# Mutating a minibinder against a Planctomycetota thermonuclease

The target is a thermonuclease from Planctomycetota.

Target sequence: MRIGLLVLLFTVGCDPASPVKTHTDTTSGNAVEIAGELERAMDGDSFWFCAHSGERLEIRLEGIDCPEKGQPFAEEAKTWLEQVTSGRTIWLLPVGKDKYGRTLANVHNGEIWINGESVRRGLAWHYVSFNKDGRLARLQMDAQEAQTGIWSDRQPIPPWTYRKTHKRR

Starting binder sequence: MPTVDFKTAAEQLAAVEAAMTPEERREYREYRAEGRSGRERIRRLLAPVLRRLYPGAPRGEIPMKVEEALLNIARELR

Backbone model:
């Protein structure tokens, strides 16, 4: 008699067969908070997200900008995002959509505000032109003073400047 | 930025401390007095305190308010 190892089925992703929870905390008031899992990080500030509802969303972290591919710390930022989200429920607080249809959100894993912690670790810039959050500004100043991550370089190039000279055609 | 009534770091921290249990307040004051890098421990302590101070806040805003409190603690230690 053969007993196969077919007993363990792992379903990861936007399979609607999974239990769905979009608002599980009844003390949150009326703000929209979307629970789900990271499906795949594209870089340190964007990822595909599987909501517990079964909806698939492309997410952009609000108020921050990670190094572009080819810049120092680009891979570190992506790896850190994967580490703090892997095997965990994450929650989105949407603030809007960008012109590409991505959901702009504050994101947390139940304990860590991922947007802010990425800046504190020197893995992302506060994107001042589009965000005036004083907390992100302060976290960036702290990372600069500690020379953490990106700020270990005396003259780091911002991703928005880097994109101007490295635009893909 | 929260649109709260607190105008200074000191005012916000006073409100946070007032929302603490006696045990939480003792642990918090130990952290502040020593100036130690116990960030993860204090982050976990502050989360329930801030939930009591802001009972209507969305769950996801609590981690952001905790980070603000940590920044204010650092500012007051200077």
């Amino acid at each position: 008699m053969r007993i196969g190892l077919l007993v363990l089925l792992f379903t990861v992703g936007c399979d609607p067969a999974s239990p769905v929870k979009t608002h599980t905390d009844t003390t949150s008031g009326n703000a929209v908070e979307i629970a789900g899992e990271l499906e795949r990080a594209m870089d340190g500030d964007s990822f595909w997200f599987c909501a517990h509802s079964g909806e698939r969303l492309e997410i952009r972290l609000e108020g921050i900008d990670c190094p572009e591919k080819g810049q120092p710390f680009a891979e570190e930022a992506k790896t850190w995002l994967e580490q703090v989200t892997s095997g965990r429920t994450i929650w989105l607080l949407p603030v809007g959509k960008d012109k590409y249809g991505r959901t702009l959100a504050n994101v947390h894993n139940g304990e860590i505000w991922i947007n802010g912690e990425s800046v504190r670790r020197g893995l992302a810039w506060h994107y001042v032109s589009f965000n005036k959050d004083g907390r992100l500004a302060r976290l960036q100043m702290d990372a600069q003073e500690a020379q953490t991550g990106i700020w270990s370089d005396r003259q780091p190039i911002p991703p928005w400047t880097y994109r101007k000279t490295h635009k893909r055609r | 930025m929260p649109t709260v009534d607190f105008k200074t770091a000191a005012e916000q921290l006073a409100a946070v401390e007032a929302a603490m249990t006696p045990e939480e307040r003792r642990e918090y004051r130990e952290y502040r007095a020593e100036g130690r890098s116990g960030r993860e421990r204090i982050r976990r302590l502050l989360a329930p305190v801030l939930r009591r101070l802001y009972p209507g806040a969305p769950r996801g805003e609590i981690p952001m308010k905790v980070e603000e409190a940590l920044l204010n603690i650092a500012r007051e230690l200077r």

All structures and binding effects described here come from computer models, and none is an experimental finding.

1. What does K65R+R75D do to the starting binder? Both positions are in its fourth helix, where Lys65 grazes the target's Arg135 and Arg75 sits near the like-charged Arg138. The modelled interface improves greatly, and this mutant becomes the incumbent, the design to beat. Arg65 still only grazes Arg135, while Asp75 forms a salt bridge with Arg138, despite lying near the target's Asp142. Turning repulsion into attraction is the likely benefit, though the two mutations are not separated here.

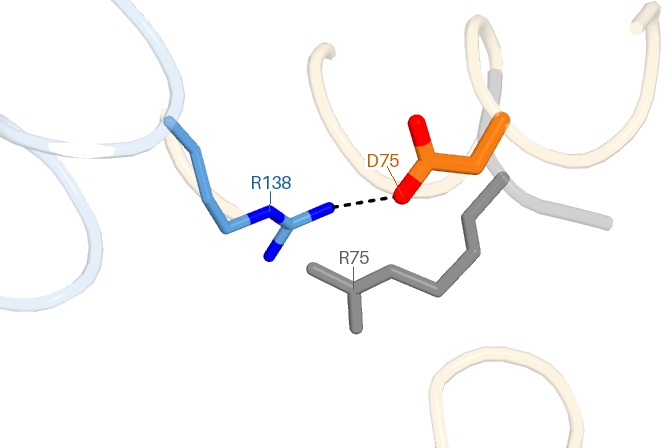
R75D beside the target's Arg138, with the old side chain in gray, the new one in orange and target residues in blue. Only one of the repeated predictions is pictured each time, with dashes for its possible hydrogen bonds; the text goes by what most predictions agree on, which may be fewer bonds.

2. How does E61D fare, shortening a fourth-helix glutamate that brushes the target's Leu93? It is predicted to be very harmful and is dropped. The mutant has no reliable binding pose. Aspartate suits helices less well than glutamate, but so light an original contact does not explain the size of the loss.

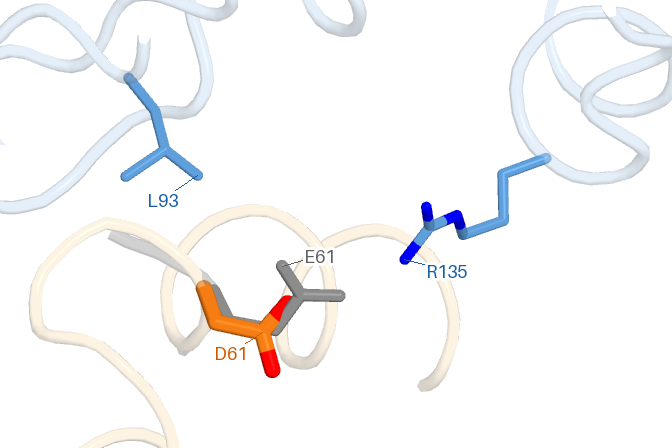
E61D overlaid on the earlier design's pose, with the target's Leu93 and Arg135.

3. What comes of R44Q+R59Y? Arg44, in the binder's third helix, forms a salt bridge with the target's Glu111, and Arg59, in the fourth, lightly touches Glu33. The mutant is a much poorer predicted binder, so the incumbent stays. Gln44 has no lasting contact, and Tyr59 only skims Glu33. Removing positive charge near acidic target residues may be the cost, but either mutation could be responsible.

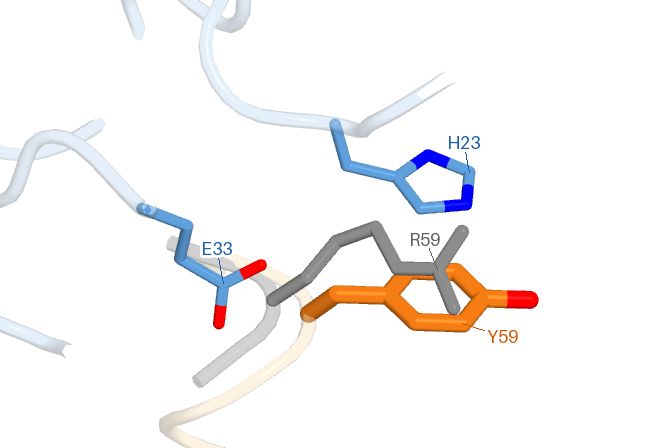
R59Y with the target's His23 and Glu33.

4. Does E34R+L50F matter, when neither Glu34 in the binder's second helix nor Leu50 in its third keeps contact with the target? The pair is computed to be favorable and joins the incumbent. Neither new side chain makes a steady contact either. An effect on the binder's fold or overall charge is possible, but the interface offers no explanation.

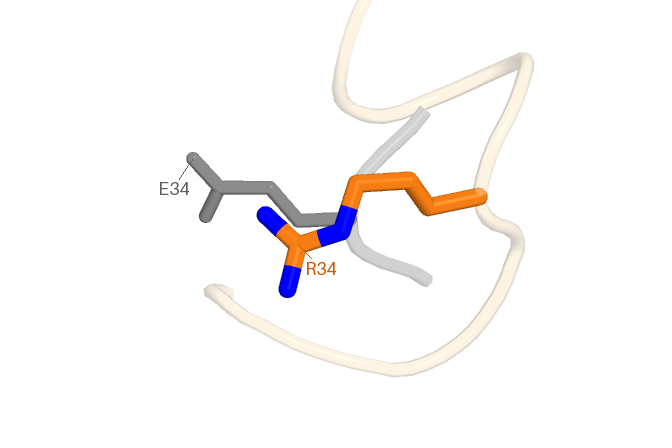
E34R, with no target residue close enough to draw.

5. What happens with P63K, at a fourth-helix proline resting against the target's His108, Glu111 and Trp113? It is expected to hurt badly and is rejected. The model cannot place this mutant with confidence. Although Glu111 offers an opposite charge, lysine may have to shed water to fit beside the histidine and tryptophan rings, which is costly for a charged group.

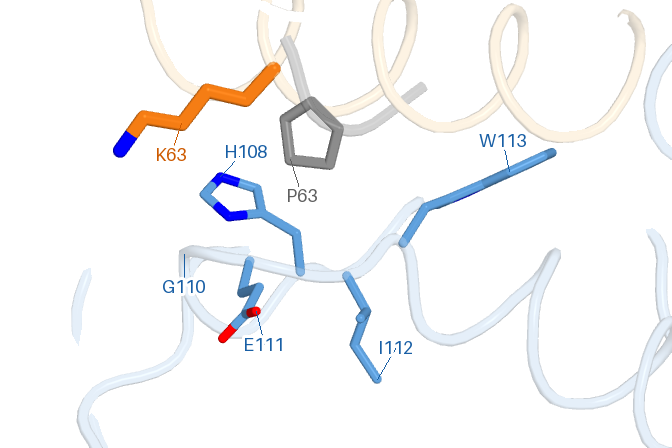
P63K among the target's His108, Gly110, Glu111, Ile112 and Trp113.

6. And P58Y, in the loop just before the binder's fourth helix, where proline barely reaches the target's Ala31? The modelled interface deteriorates sharply, leaving the incumbent in place. No dependable pose emerges. Proline restricts the backbone and may set up the approach to the helix, or tyrosine may simply be too large here.

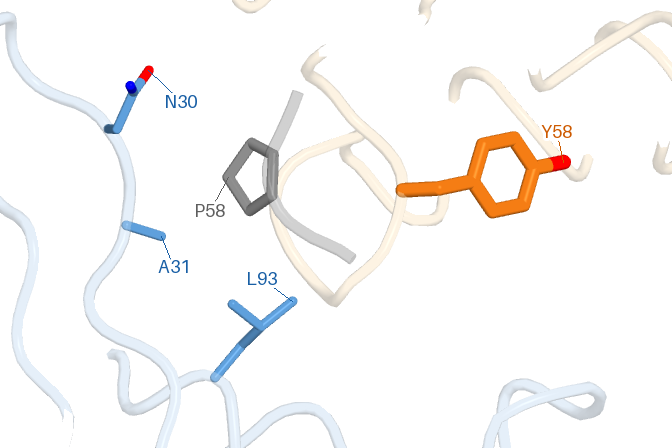
P58Y overlaid on the earlier design's pose, with the target's Asn30, Ala31 and Leu93.

7. What is the effect of M64F+N72E, both in the fourth helix? Met64 lies against the target's Asn106, Trp113 and Arg135, and Asn72 hydrogen-bonds to Arg138. The combination is computed to be strongly unfavorable and is discarded. Its pose is uncertain. A rigid ring may not fit where flexible methionine does, and glutamate may lose asparagine's bonding geometry despite its suitable charge, but the two effects cannot be told apart.

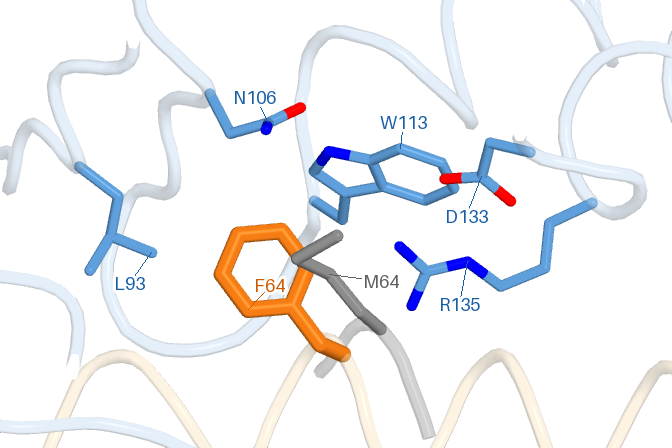
M64F with the target's Leu93, Asn106, Trp113, Asp133 and Arg135.

8. How does P63L change things at the proline that meets the target's His108, Glu111 and Trp113? It is predicted to be helpful and is carried forward. Leu63 keeps His108 and Glu111 but not Trp113. The binder's Pro58 now leans on Glu33, Arg59 trades Trp91 for Gly110, and Arg44 loses its salt bridge with Glu111. Since proline and leucine both outperform lysine, the site seems to prefer a nonpolar side chain, and leucine may also sit more comfortably in the helix.

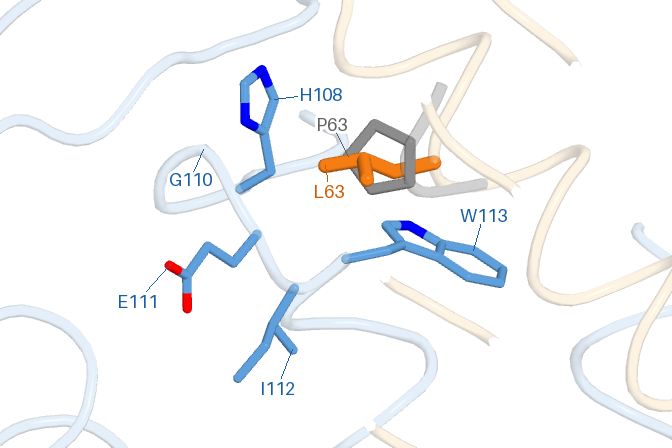
P63L among the target's His108, Gly110, Glu111, Ile112 and Trp113.

9. What about R43G+P55K? Arg43, in the binder's third helix, forms a salt bridge with the target's Glu117 while lying near Arg120, and the loop residue Pro55 has no steady contact. This mutant is a poorer predicted binder and is set aside. Neither new residue engages the target, though the binder's Glu67 gains contact with Leu139. The missing salt bridge is a plausible cause, but both mutations could also loosen the backbone.

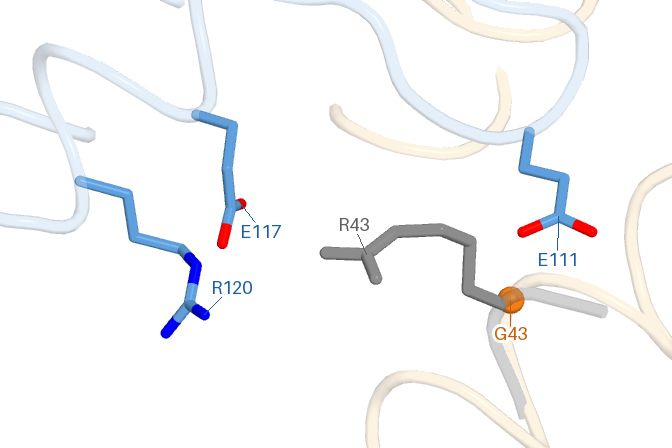
R43G with the target's Glu111, Glu117 and Arg120.

10. What if L63P+R65K restores two starting residues? Leu63 lies against the target's His108 and Glu111, and Arg65 grazes Arg135. The reversal is expected to hurt, so leucine and arginine remain. Pro63 regains Trp113, and Lys65 grazes Arg135 as before. Arg44 pairs with Glu111 again, and Arg59 swaps Gly110 for Trp91 and a salt bridge with Glu33, while Pro58 leaves Glu33. The result agrees with mutant 8, although position 65 may contribute, and shows that restored salt bridges need not mean a better prediction.

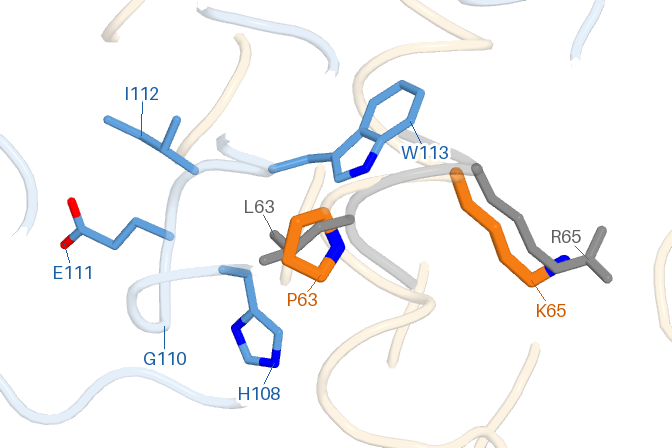
L63P+R65K, with the target's His108, Gly110, Glu111, Ile112 and Trp113.

11. Where does R39M+G60A lead? Arg39, in the third helix, presses against the target's like-charged Arg120, and Gly60, in the fourth, makes backbone hydrogen bonds to Glu33 and His108. The modelled interface deteriorates, and the pair is not kept. Met39 loses Arg120, while Ala60 keeps Glu33, touches Leu93 and loses the His108 bond. New contacts from the binder's Arg59 backbone to Glu33 and from Glu67 to Leu139 do not compensate. Even a methyl group may crowd position 60, though the lost packing at 39 could matter as much.

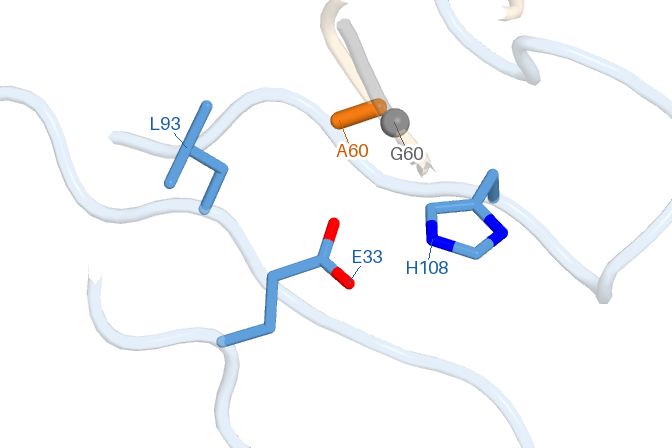
G60A with the target's Glu33, Leu93 and His108.

12. How does the binder respond to A57S+E61R? Ala57 is a loop residue without a steady contact, and Glu61 just reaches the target's Leu93. The mutant is predicted to bind far less well and is passed over. It finds no convincing pose. Reversing the charge at 61 is the more drastic mutation, but these sparse contacts identify no cause.

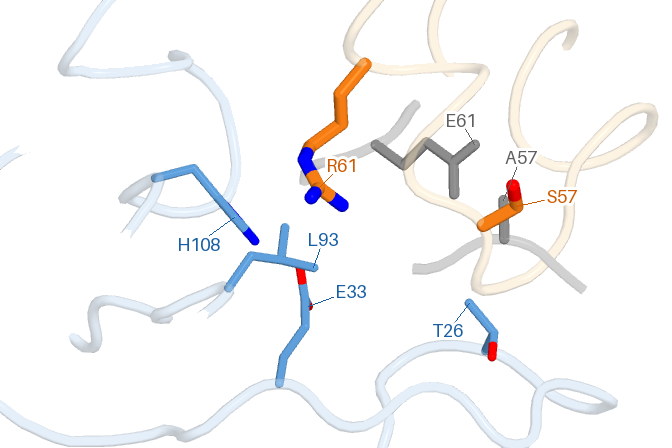
A57S+E61R overlaid on the earlier design's pose, with the target's Thr26, Glu33, Leu93 and His108.

13. What follows from R59M+E67L, two nonpolar replacements in the fourth helix? Arg59 rests on the target's His108 and Gly110, and Glu67 lies against Trp113, near the like-charged Glu117. Together they are predicted to be very harmful, and the incumbent holds. The model settles on no trustworthy pose. Leucine beside tryptophan looks reasonable, but one or both charges may be needed. Both mutants that remove Arg59 fare badly, though each carries another mutation.

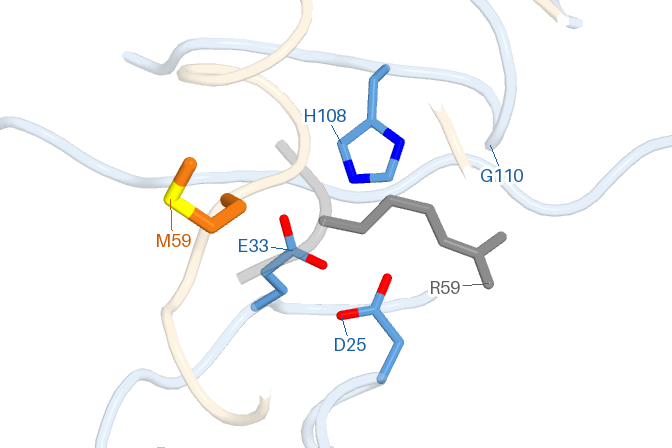
R59M overlaid on the earlier design's pose, with the target's Asp25, Glu33, His108 and Gly110.

14. What does R39Y+E61D bring, given that Arg39 contacts the target's Arg120 and Glu61 brushes Leu93? It is predicted to be harmless but no real gain, so it is not adopted. Tyr39 keeps the packing on Arg120 without the charge repulsion, and Asp61 skims Glu33 and Leu93. The binder's Arg43 and Leu63 gain contact with Ile112, and Arg59's backbone bonds to Glu33. E61D alone fared badly in mutant 2, so either tyrosine offsets it or the mutations adopted since then make it tolerable.

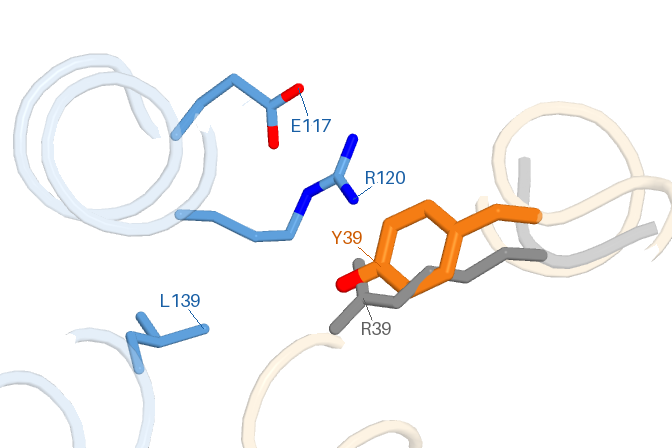
R39Y with the target's Glu117, Arg120 and Leu139.

15. What is the result of P55H+N72Y? Pro55 sits in a loop with no steady partner, and Asn72 hydrogen-bonds to the target's Arg138. The pair is computed to be highly unfavorable and goes no further. Neither new side chain holds a contact, although the binder's Gly56 gains a backbone hydrogen bond to Asn30. Losing the Arg138 bond is a likely cost, consistent with mutant 7, but Asn72 is not changed alone in either.

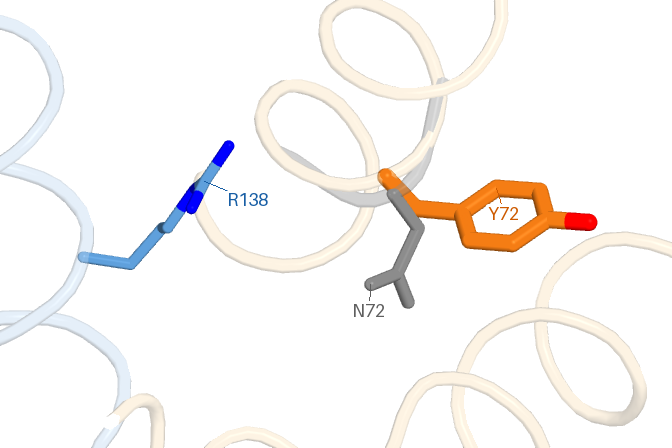
N72Y beside the target's Arg138.

16. How does R43W play out at the arginine that pairs with the target's Glu117, near Arg120? It is expected to hurt a great deal, and Arg43 stays. Trp43 loses the salt bridge and only brushes Glu111, while Arg59's backbone gains Glu33 and Glu67 gains Leu139. Glycine in mutant 9 also lost this bridge, suggesting that the charge pair matters. Tryptophan's bulk may add a further penalty.

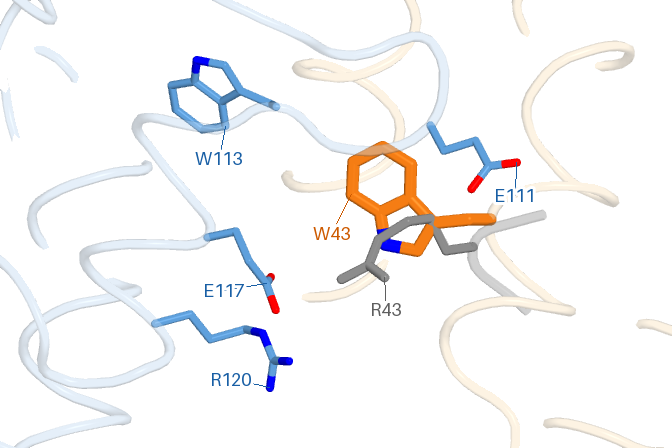
R43W with the target's Glu111, Trp113, Glu117 and Arg120.

17. Does F6P have an effect, in a loop near the binder's N-terminus where phenylalanine has no steady target contact? The modelled interface is essentially unchanged, and the incumbent is retained. Pro6 makes no lasting contact either, which probably explains the tolerance.

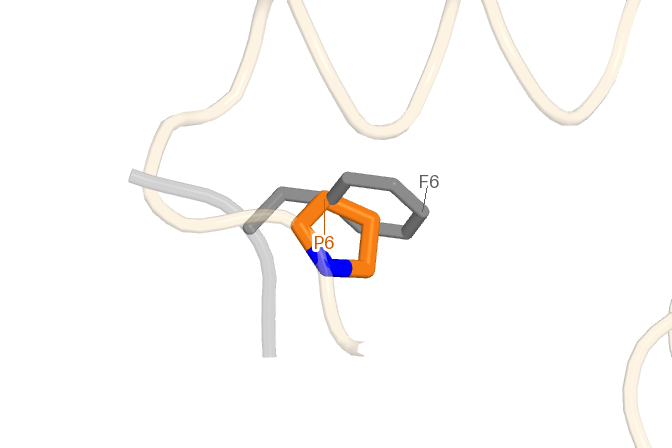
F6P, with no target residue near enough to draw.

The best design is mutant 8, which carries E34R+L50F+P63L+K65R+R75D. It is a far better predicted binder than the starting design, and its interface is modelled with confidence.

Final binder sequence: MPTVDFKTAAEQLAAVEAAMTPEERREYREYRARGRSGRERIRRLLAPVFRRLYPGAPRGEILMRVEEALLNIADELR

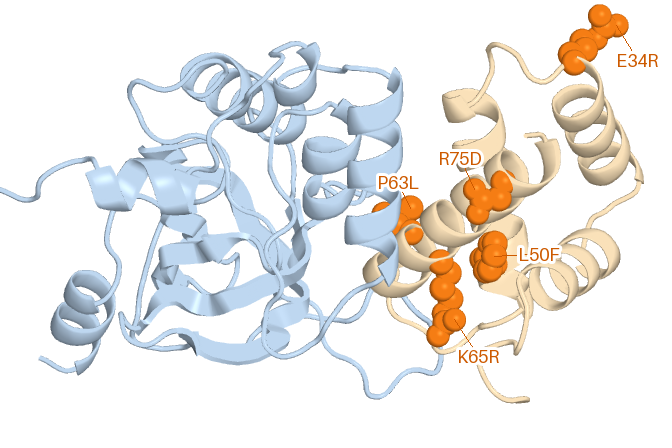
The final complex, with the target in pale blue, the binder in pale orange and side chains that differ from the start as orange spheres.

The predictions favor a binder whose fourth helix carries most of the interface. At its start, they favor Pro58 against the target's Glu33 and Leu93, Arg59 against His108 and Gly110, and a glycine at 60 whose backbone bonds to Glu33 and His108. Position 63 does best with nonpolar leucine against His108 and Glu111. Further along, Met64 and Glu67 meet Trp113, Glu68 meets Arg135, and Leu71 lies against Arg135, Arg138 and Leu139.

Matching charges and polar partners appear to secure the edges. The modelled interface pairs the binder's Arg43 with Glu117, Asn72 and Asp75 with Arg138, and Arg78 with Asp142. At 39, either arginine or tyrosine can pack on Arg120.

The clearest things to avoid, each predicted to be harmful on its own, are lysine at 63, tyrosine at 58 and tryptophan at 43. Aspartate at 61 is risky, depending on the rest of the sequence. The predictions also lean against a positive charge at 75 and against replacing Arg59, Gly60, Met64, Glu67 or Asn72, though that evidence comes only from paired mutations.